Scientist: The target is a DUF3572 domain-containing protein from Erythrobacteraceae: MGDKYSYEKAFTIPQPPDSRFEDNSLSAQTLALAAIGWLVGDAERAERYMAMTGLDPDALRNGLADDAVLASILEFLTNYEPDLIKAAEALATTPEEIVAAHQELAQ

The starting binder is a nanobody, numbered sequentially like the target: EVQLVESGGGVVQPGGSLRLSCAASGFDISDYNMFWYRQAAGIERELIAAILLWDMTYYVDSVKGRFTISRDNSENTMYLQMNSLRAEDTGLYYCARLREPKKYNPLKAKLIWGQGTLVTVSS

This is the structural model for those sequences.
């Protein structure tokens, strides 16, 4: 989708939601934020994530704007297929989209 | 069934404040990651804030320190307190939640949106 109609209408007053602009995919940031929210809902998984990264709960809370932290969330999922599959189901996405989002954030 | 209704938008002067509400029905807001997006004229919706499990919060740099996301589980409502408003904050504000997994459709949006509430910061 390379057509940017909204770009040509920069001075247009915002309109109610329009299906032409409906996002069929999540941004990598949104996906990572949803993933950590889901991930910490299971104590064992959260402990494994924090052990992998060395983050404690406060460091995690303070680091969510950091792309490296967001990338580490998705890296954790991509390194263990059972978690990756469950995360994809919980996030209404696919394992492939999670892997792609990780690559985007890890640049 | 699942429904999000934003309210609290209006016209304010630069430096002013607004509090947006997102009333949820059909699900318990405490069980889900919740997001605020905004859409200015001529650009795509952008994520601006999130409230996650453990009450973890995220803010995009342009609003950090000025906006505060919160939720009241007894009212099943999420809030966005917006302080020190600027002209560039003008836009349509949406709350959002991820779609149920069993209803996954790659041709549909992965987020469920409210109708939006308009914020105008007159300059």

Colleague: Every structure and outcome here is a prediction, with no measurement behind it.

Scientist: The first candidate makes two binder swaps, N33D in CDR1 and Y58K in CDR2. N33 hydrogen-bonds to the target's A34 backbone, while Y58 bonds to target Q29 and covers L33, L64 and A65. Does the pair hurt or help?

Colleague: It hurts predicted binding badly, so the start is kept. No reliable complex emerges, possibly because both swaps put charges against largely nonpolar surface.

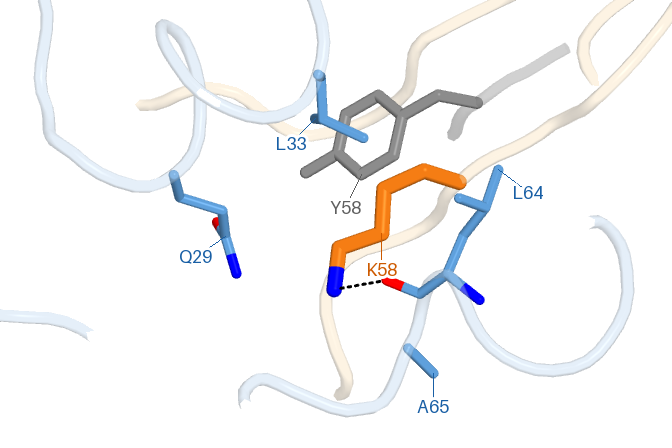
Y58K, old side chain gray and new orange, with target Q29, L33, L64 and A65 in blue. In every panel, a dashed line is a polar contact in that particular model; the description keeps to bonds found in a majority of the models.

Scientist: How does N33Q stack up, combined with L98K and R99N in CDR3? L98 rests against target L26 and L91, and R99 grazes A92.

Colleague: Far behind the start in predicted binding, with no dependable placement. Lysine probably suits those leucines poorly, though the longer glutamine could also interfere.

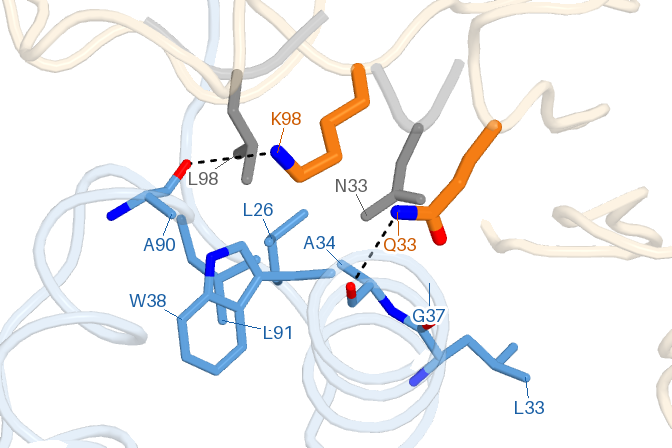
N33Q and L98K near target L26, A34, G37 and L91.

Scientist: Do L98P, A109G and K110P in CDR3 strengthen binding? A109's backbone bonds to target E22 and N24. K110 lies along target N24 to L26 and forms a salt bridge with E97.

Colleague: No, predicted binding weakens. The binder sits differently, and none of the new residues holds a steady contact. The prolines may distort the loop besides removing useful side chains.

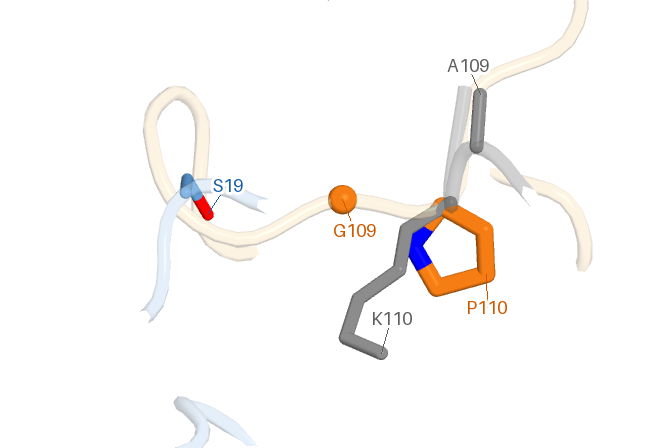
K110P and A109G near target S19, with the old binder laid onto the new pose.

Scientist: Does T57P in CDR2 tighten or loosen the modelled complex? T57 only brushes target R61 and L64.

Colleague: It loosens it greatly, leaving no trustworthy arrangement. Proline restricts the backbone and lacks an amide hydrogen, so it may misplace the binder's neighboring M56 and Y58.

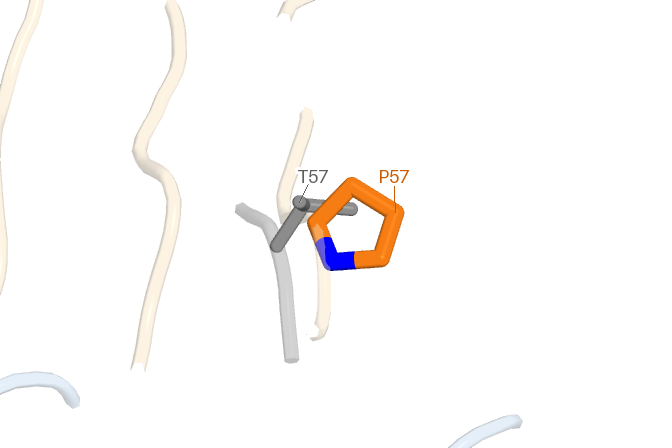
T57P in the binder.

Scientist: L53 in CDR2 leans on target G37. Does L53N reduce affinity?

Colleague: No, predicted affinity rises sharply, making this the best design so far. The binder shifts, and N53 touches target Y5, G37 and V40 while hydrogen-bonding to G37's backbone. Glycine leaves the helix backbone accessible, which probably rewards a small amide over leucine.

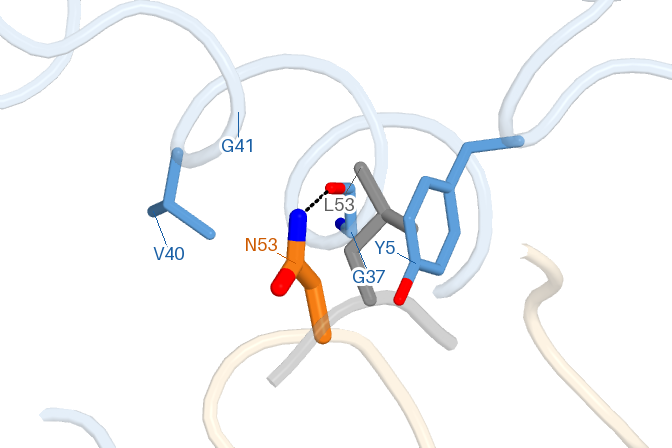
L53N with target Y5, G37, V40 and G41.

Scientist: Keeping N53, do F35Y and K110D push affinity up or down? F35 in CDR1 sits against target T30 and A34, and K110 still pairs with target E97.

Colleague: Far down, by prediction, and the complex becomes uncertain. Aspartate could repel E97, and tyrosine's hydroxyl could crowd the target helix.

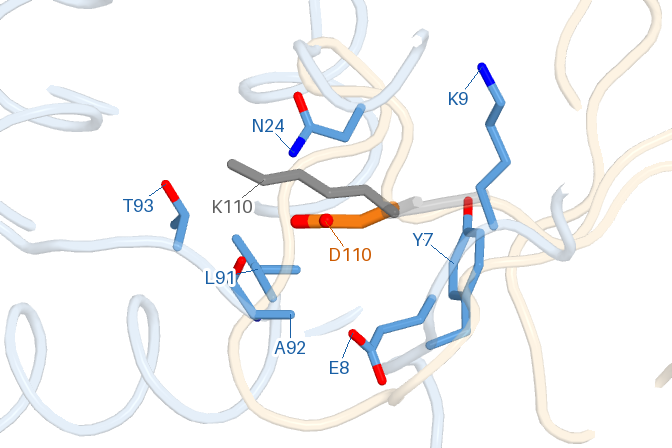
K110D laid onto the earlier pose, near target N24, L91, A92 and T93.

Scientist: W54 in CDR2 contacts target V40, A46 and P57, and its backbone bonds to R61. Does W54S hurt or help?

Colleague: It hurts predicted binding. Serine makes no lasting contact, and binder N33 and N53 lose their bonds to the target backbone. A large nonpolar side chain here may steady the neighboring interactions.

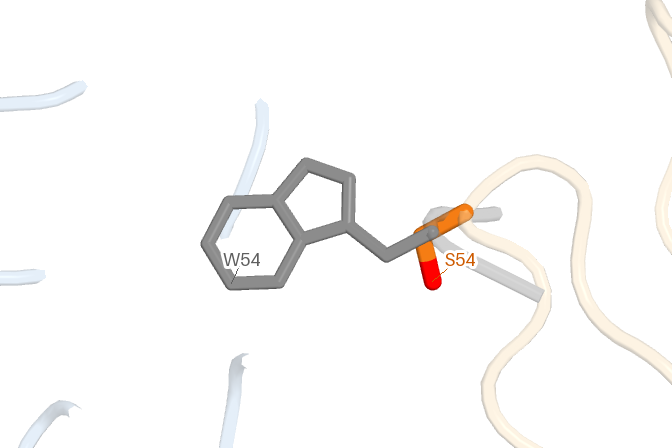
W54S, with the old binder laid onto the new pose.

Scientist: How does a CDR3 candidate with R99E, K108R and K110P compare? R99 now has no steady partner, K108's backbone bonds to target N24, and K110 meets target N24, L26 and E97.

Colleague: It is predicted to fall far behind the best design so far. R108 takes over the E97 salt bridge and reaches target L26 and A92, while E99 and P110 hold nothing. Apparently, replacing the charge pair cannot offset the other changes.

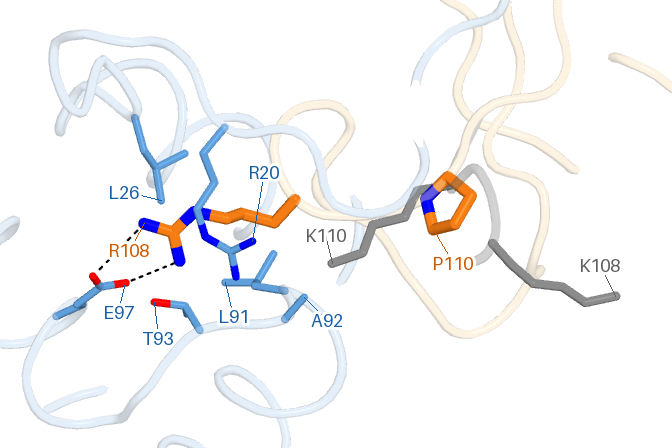
K108R and K110P near target L26, A92 and E97, with the old binder laid onto the new pose.

Scientist: P101 in CDR3 touches target E89, A90 and A92. Does P101A strengthen binding?

Colleague: No, predicted binding stays about the same, and proline is kept. Alanine only skims E89 and A92, suggesting that these contacts contribute little.

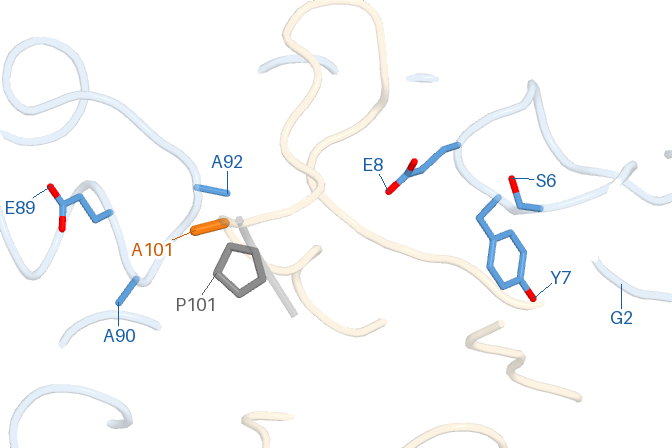
P101A near target E89, A90 and A92.

Scientist: Do F35L, Y58W and Y104H tighten or loosen the modelled complex? F35 and Y58 have the partners described earlier, and Y104 in CDR3 lies against target A92.

Colleague: They loosen it severely, with no credible docking. Leucine may underfill the space beside target T30, or tryptophan may be too bulky near Q29, but the effects cannot be separated.

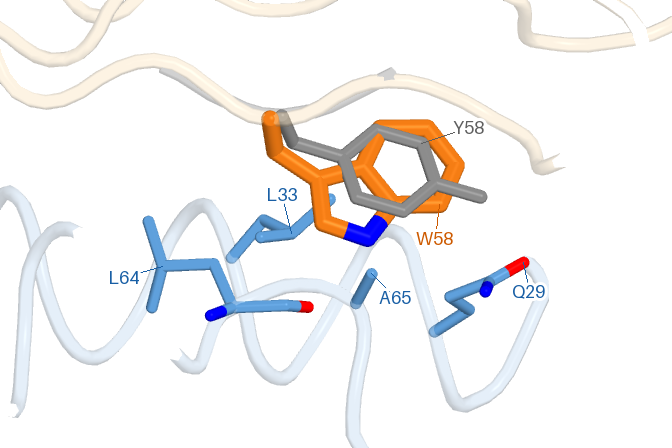
Y58W laid onto the earlier pose, with target Q29, L33, L64 and A65.

Scientist: Does D28T in CDR1, with E100D and K103N in CDR3, reduce affinity? E100 grazes target Y7, and the other two lack steady contacts.

Colleague: No, predicted affinity increases, and all three join N53 in the best design so far. No new residue holds the target, and binder Y58 loses its bond to Q29 as the pose shifts. The contacts don't explain this gain.

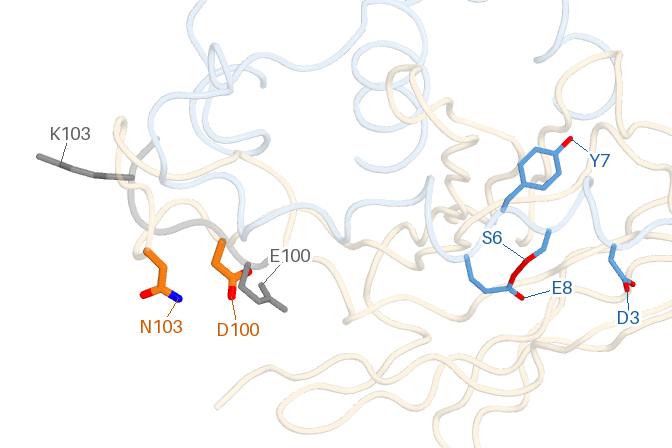
E100D and K103N near target D3, S6, Y7 and E8.

Scientist: Which way do Y58P, L107T and A109S move affinity? Y58 covers target L33, L64 and A65. In CDR3, L107 brushes target N24, to which A109's backbone bonds.

Colleague: Down, in the prediction. S109 bonds to target D23 instead, and T107 stays peripheral. P58 loses target A65, and binder M56 loses V40, so disturbed CDR2 packing may outweigh the new bonds.

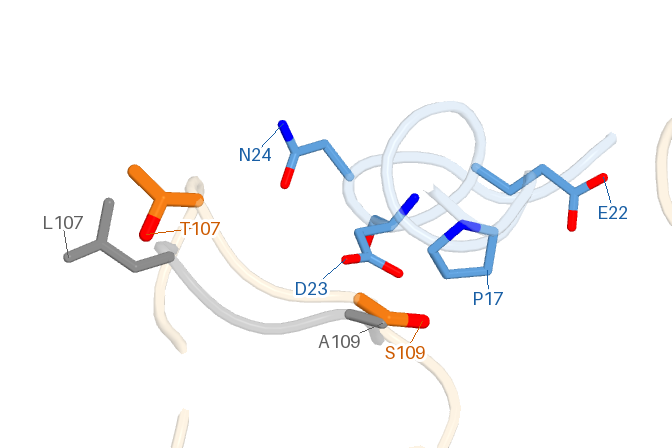
A109S and L107T near target E22, D23 and N24.

Scientist: Do A50I, Y58L and Y59M in CDR2 hurt or help? Around Y58's patch, A50 just reaches target L33, and Y59 just reaches A65.

Colleague: They greatly hurt predicted binding, and no clear pose results. Losing the aromatic ring or crowding position 50 could be responsible.

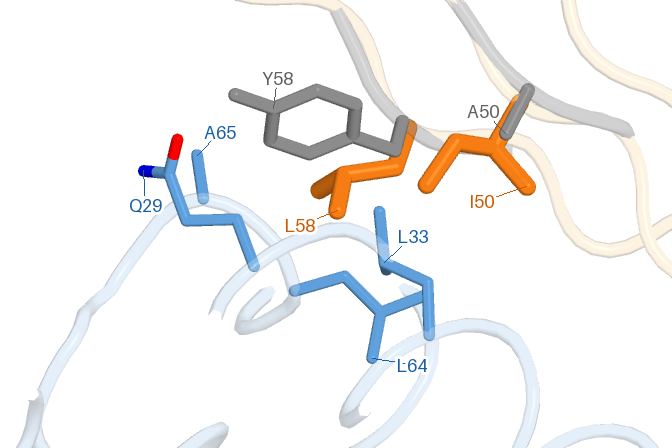
Y58L and A50I laid onto the earlier pose, with target Q29, L33, L64 and A65.

Scientist: L52 in CDR2 presses against target L33. How does L52M stack up?

Colleague: Behind the best design so far in predicted binding. Methionine still meets L33, but the binder shifts, and its N33 and N53 lose their bonds to the target backbone. The longer side chain may upset their alignment.

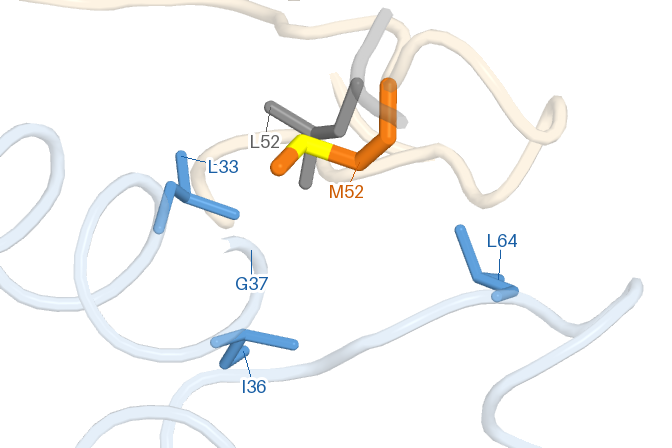
L52M with target L33, I36, G37 and L64.

Scientist: Do L107A, K108N and K110L strengthen binding? The first two positions skim target N24. K110 bonds to N24's backbone, touches target L26 and T93, and pairs with E97.

Colleague: No, predicted binding is much weaker. A107 and N108 remain marginal. L110 lies along target N24 to L26 but makes neither the hydrogen bond nor the salt bridge, the likeliest cause.

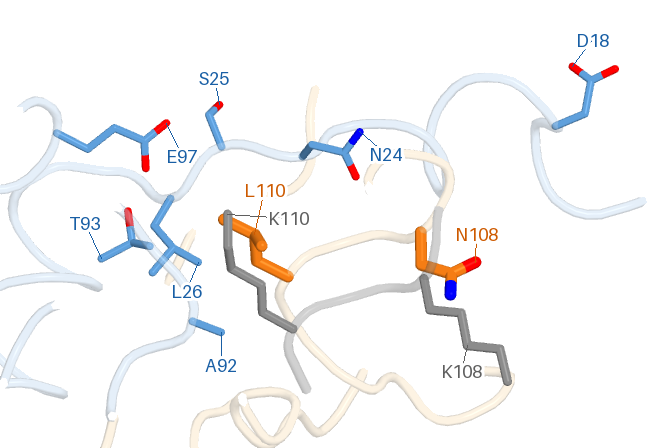
K110L and K108N near target N24, L26, T93 and E97.

Scientist: Do W54F and L107Q tighten or loosen the modelled complex? W54 now spans target V40, A46, M50 and P57, while L107 hardly reaches N24.

Colleague: They tighten it, and both enter the best design so far. F54 keeps only V40 and the backbone bond to target R61, Q107 stays marginal, and binder Y58 regains its bond to Q29. A smaller ring may let CDR2 settle better, though either swap could contribute.

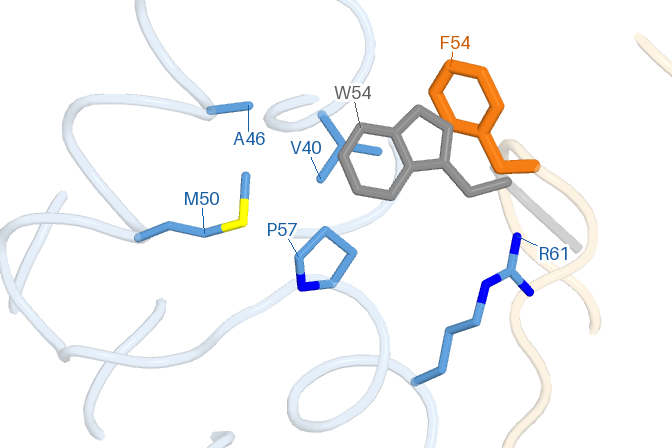
W54F with target V40, A46, M50, P57 and R61.

Scientist: From there, do the reversions F54W and N103K reduce affinity? F54 rests on target V40, and N103 has no steady partner.

Colleague: Yes, predicted affinity decreases. Tryptophan recovers target A46, M50 and P57, while K103 holds nothing, so more contacts need not mean a better fit. The result suggests a preference for F54, N103 or both.

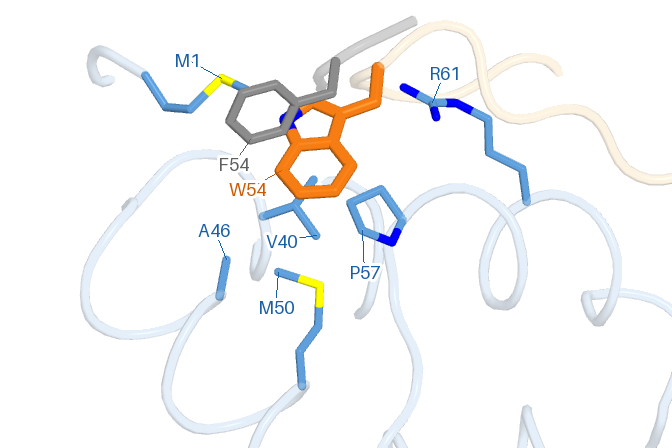
F54W with target V40, A46, M50, P57 and R61.

Scientist: Do F35L and D100R send affinity up or down? F35 meets target T30 and A34, and D100 brushes A92.

Colleague: Steeply down in the prediction, with no reliable placement. Every candidate replacing F35 fares badly, which points to its ring, although none changes it alone.

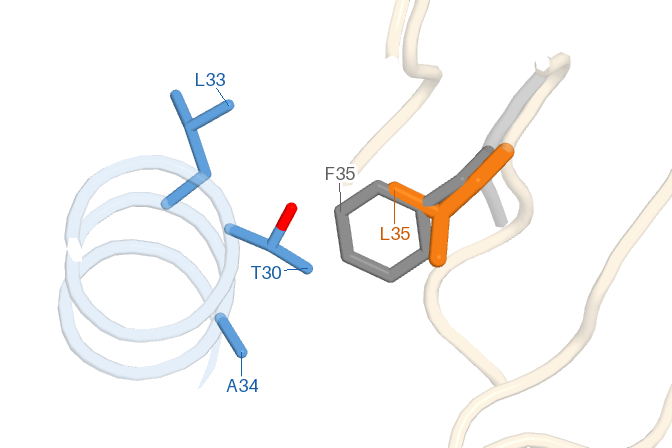
F35L with target T30, L33 and A34.

Scientist: Which design ranks highest overall?

Colleague: The one carrying D28T, L53N, W54F, E100D, K103N and L107Q, with a confidently modelled interface and far better predicted binding than the start: EVQLVESGGGVVQPGGSLRLSCAASGFTISDYNMFWYRQAAGIERELIAAILNFDMTYYVDSVKGRFTISRDNSENTMYLQMNSLRAEDTGLYYCARLRDPKNYNPQKAKLIWGQGTLVTVSS

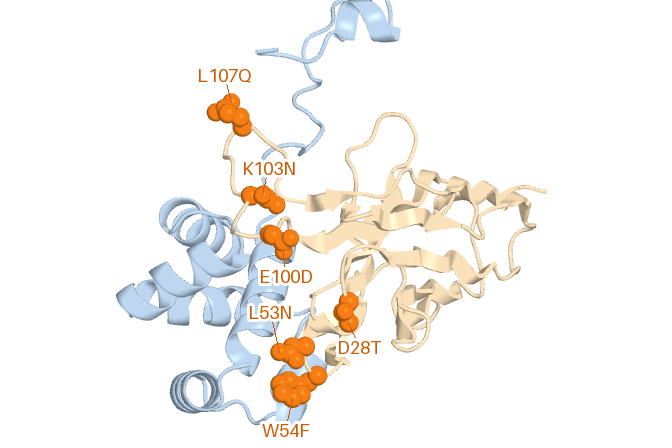
The final complex, target pale blue and binder pale orange, with side chains that differ from the start as orange spheres.

Scientist: What does this target want from a binder?

Colleague: The predictions favor small amides at binder positions 33 and 53, bonding to the target helix backbone at A34 and G37. The evidence is clearest for N53. Around them, they favor closely fitting nonpolar side chains: F35, L52, an aromatic at 54, and Y58 over target L33 and L64. Binder M56 also packs widely, though it is never varied.

In CDR3, they favor L98 against target L26 and L91, and a positive K110 reaching target E97, while position 101 tolerates alanine. Support for N33, F35, Y58, L98 and K110 comes only from combined swaps.

The predictions argue against proline at binder position 57, serine at 54 and even the conservative methionine at 52. Less certainly, they discourage placing charges on the nonpolar patches or giving up the lysine at 110.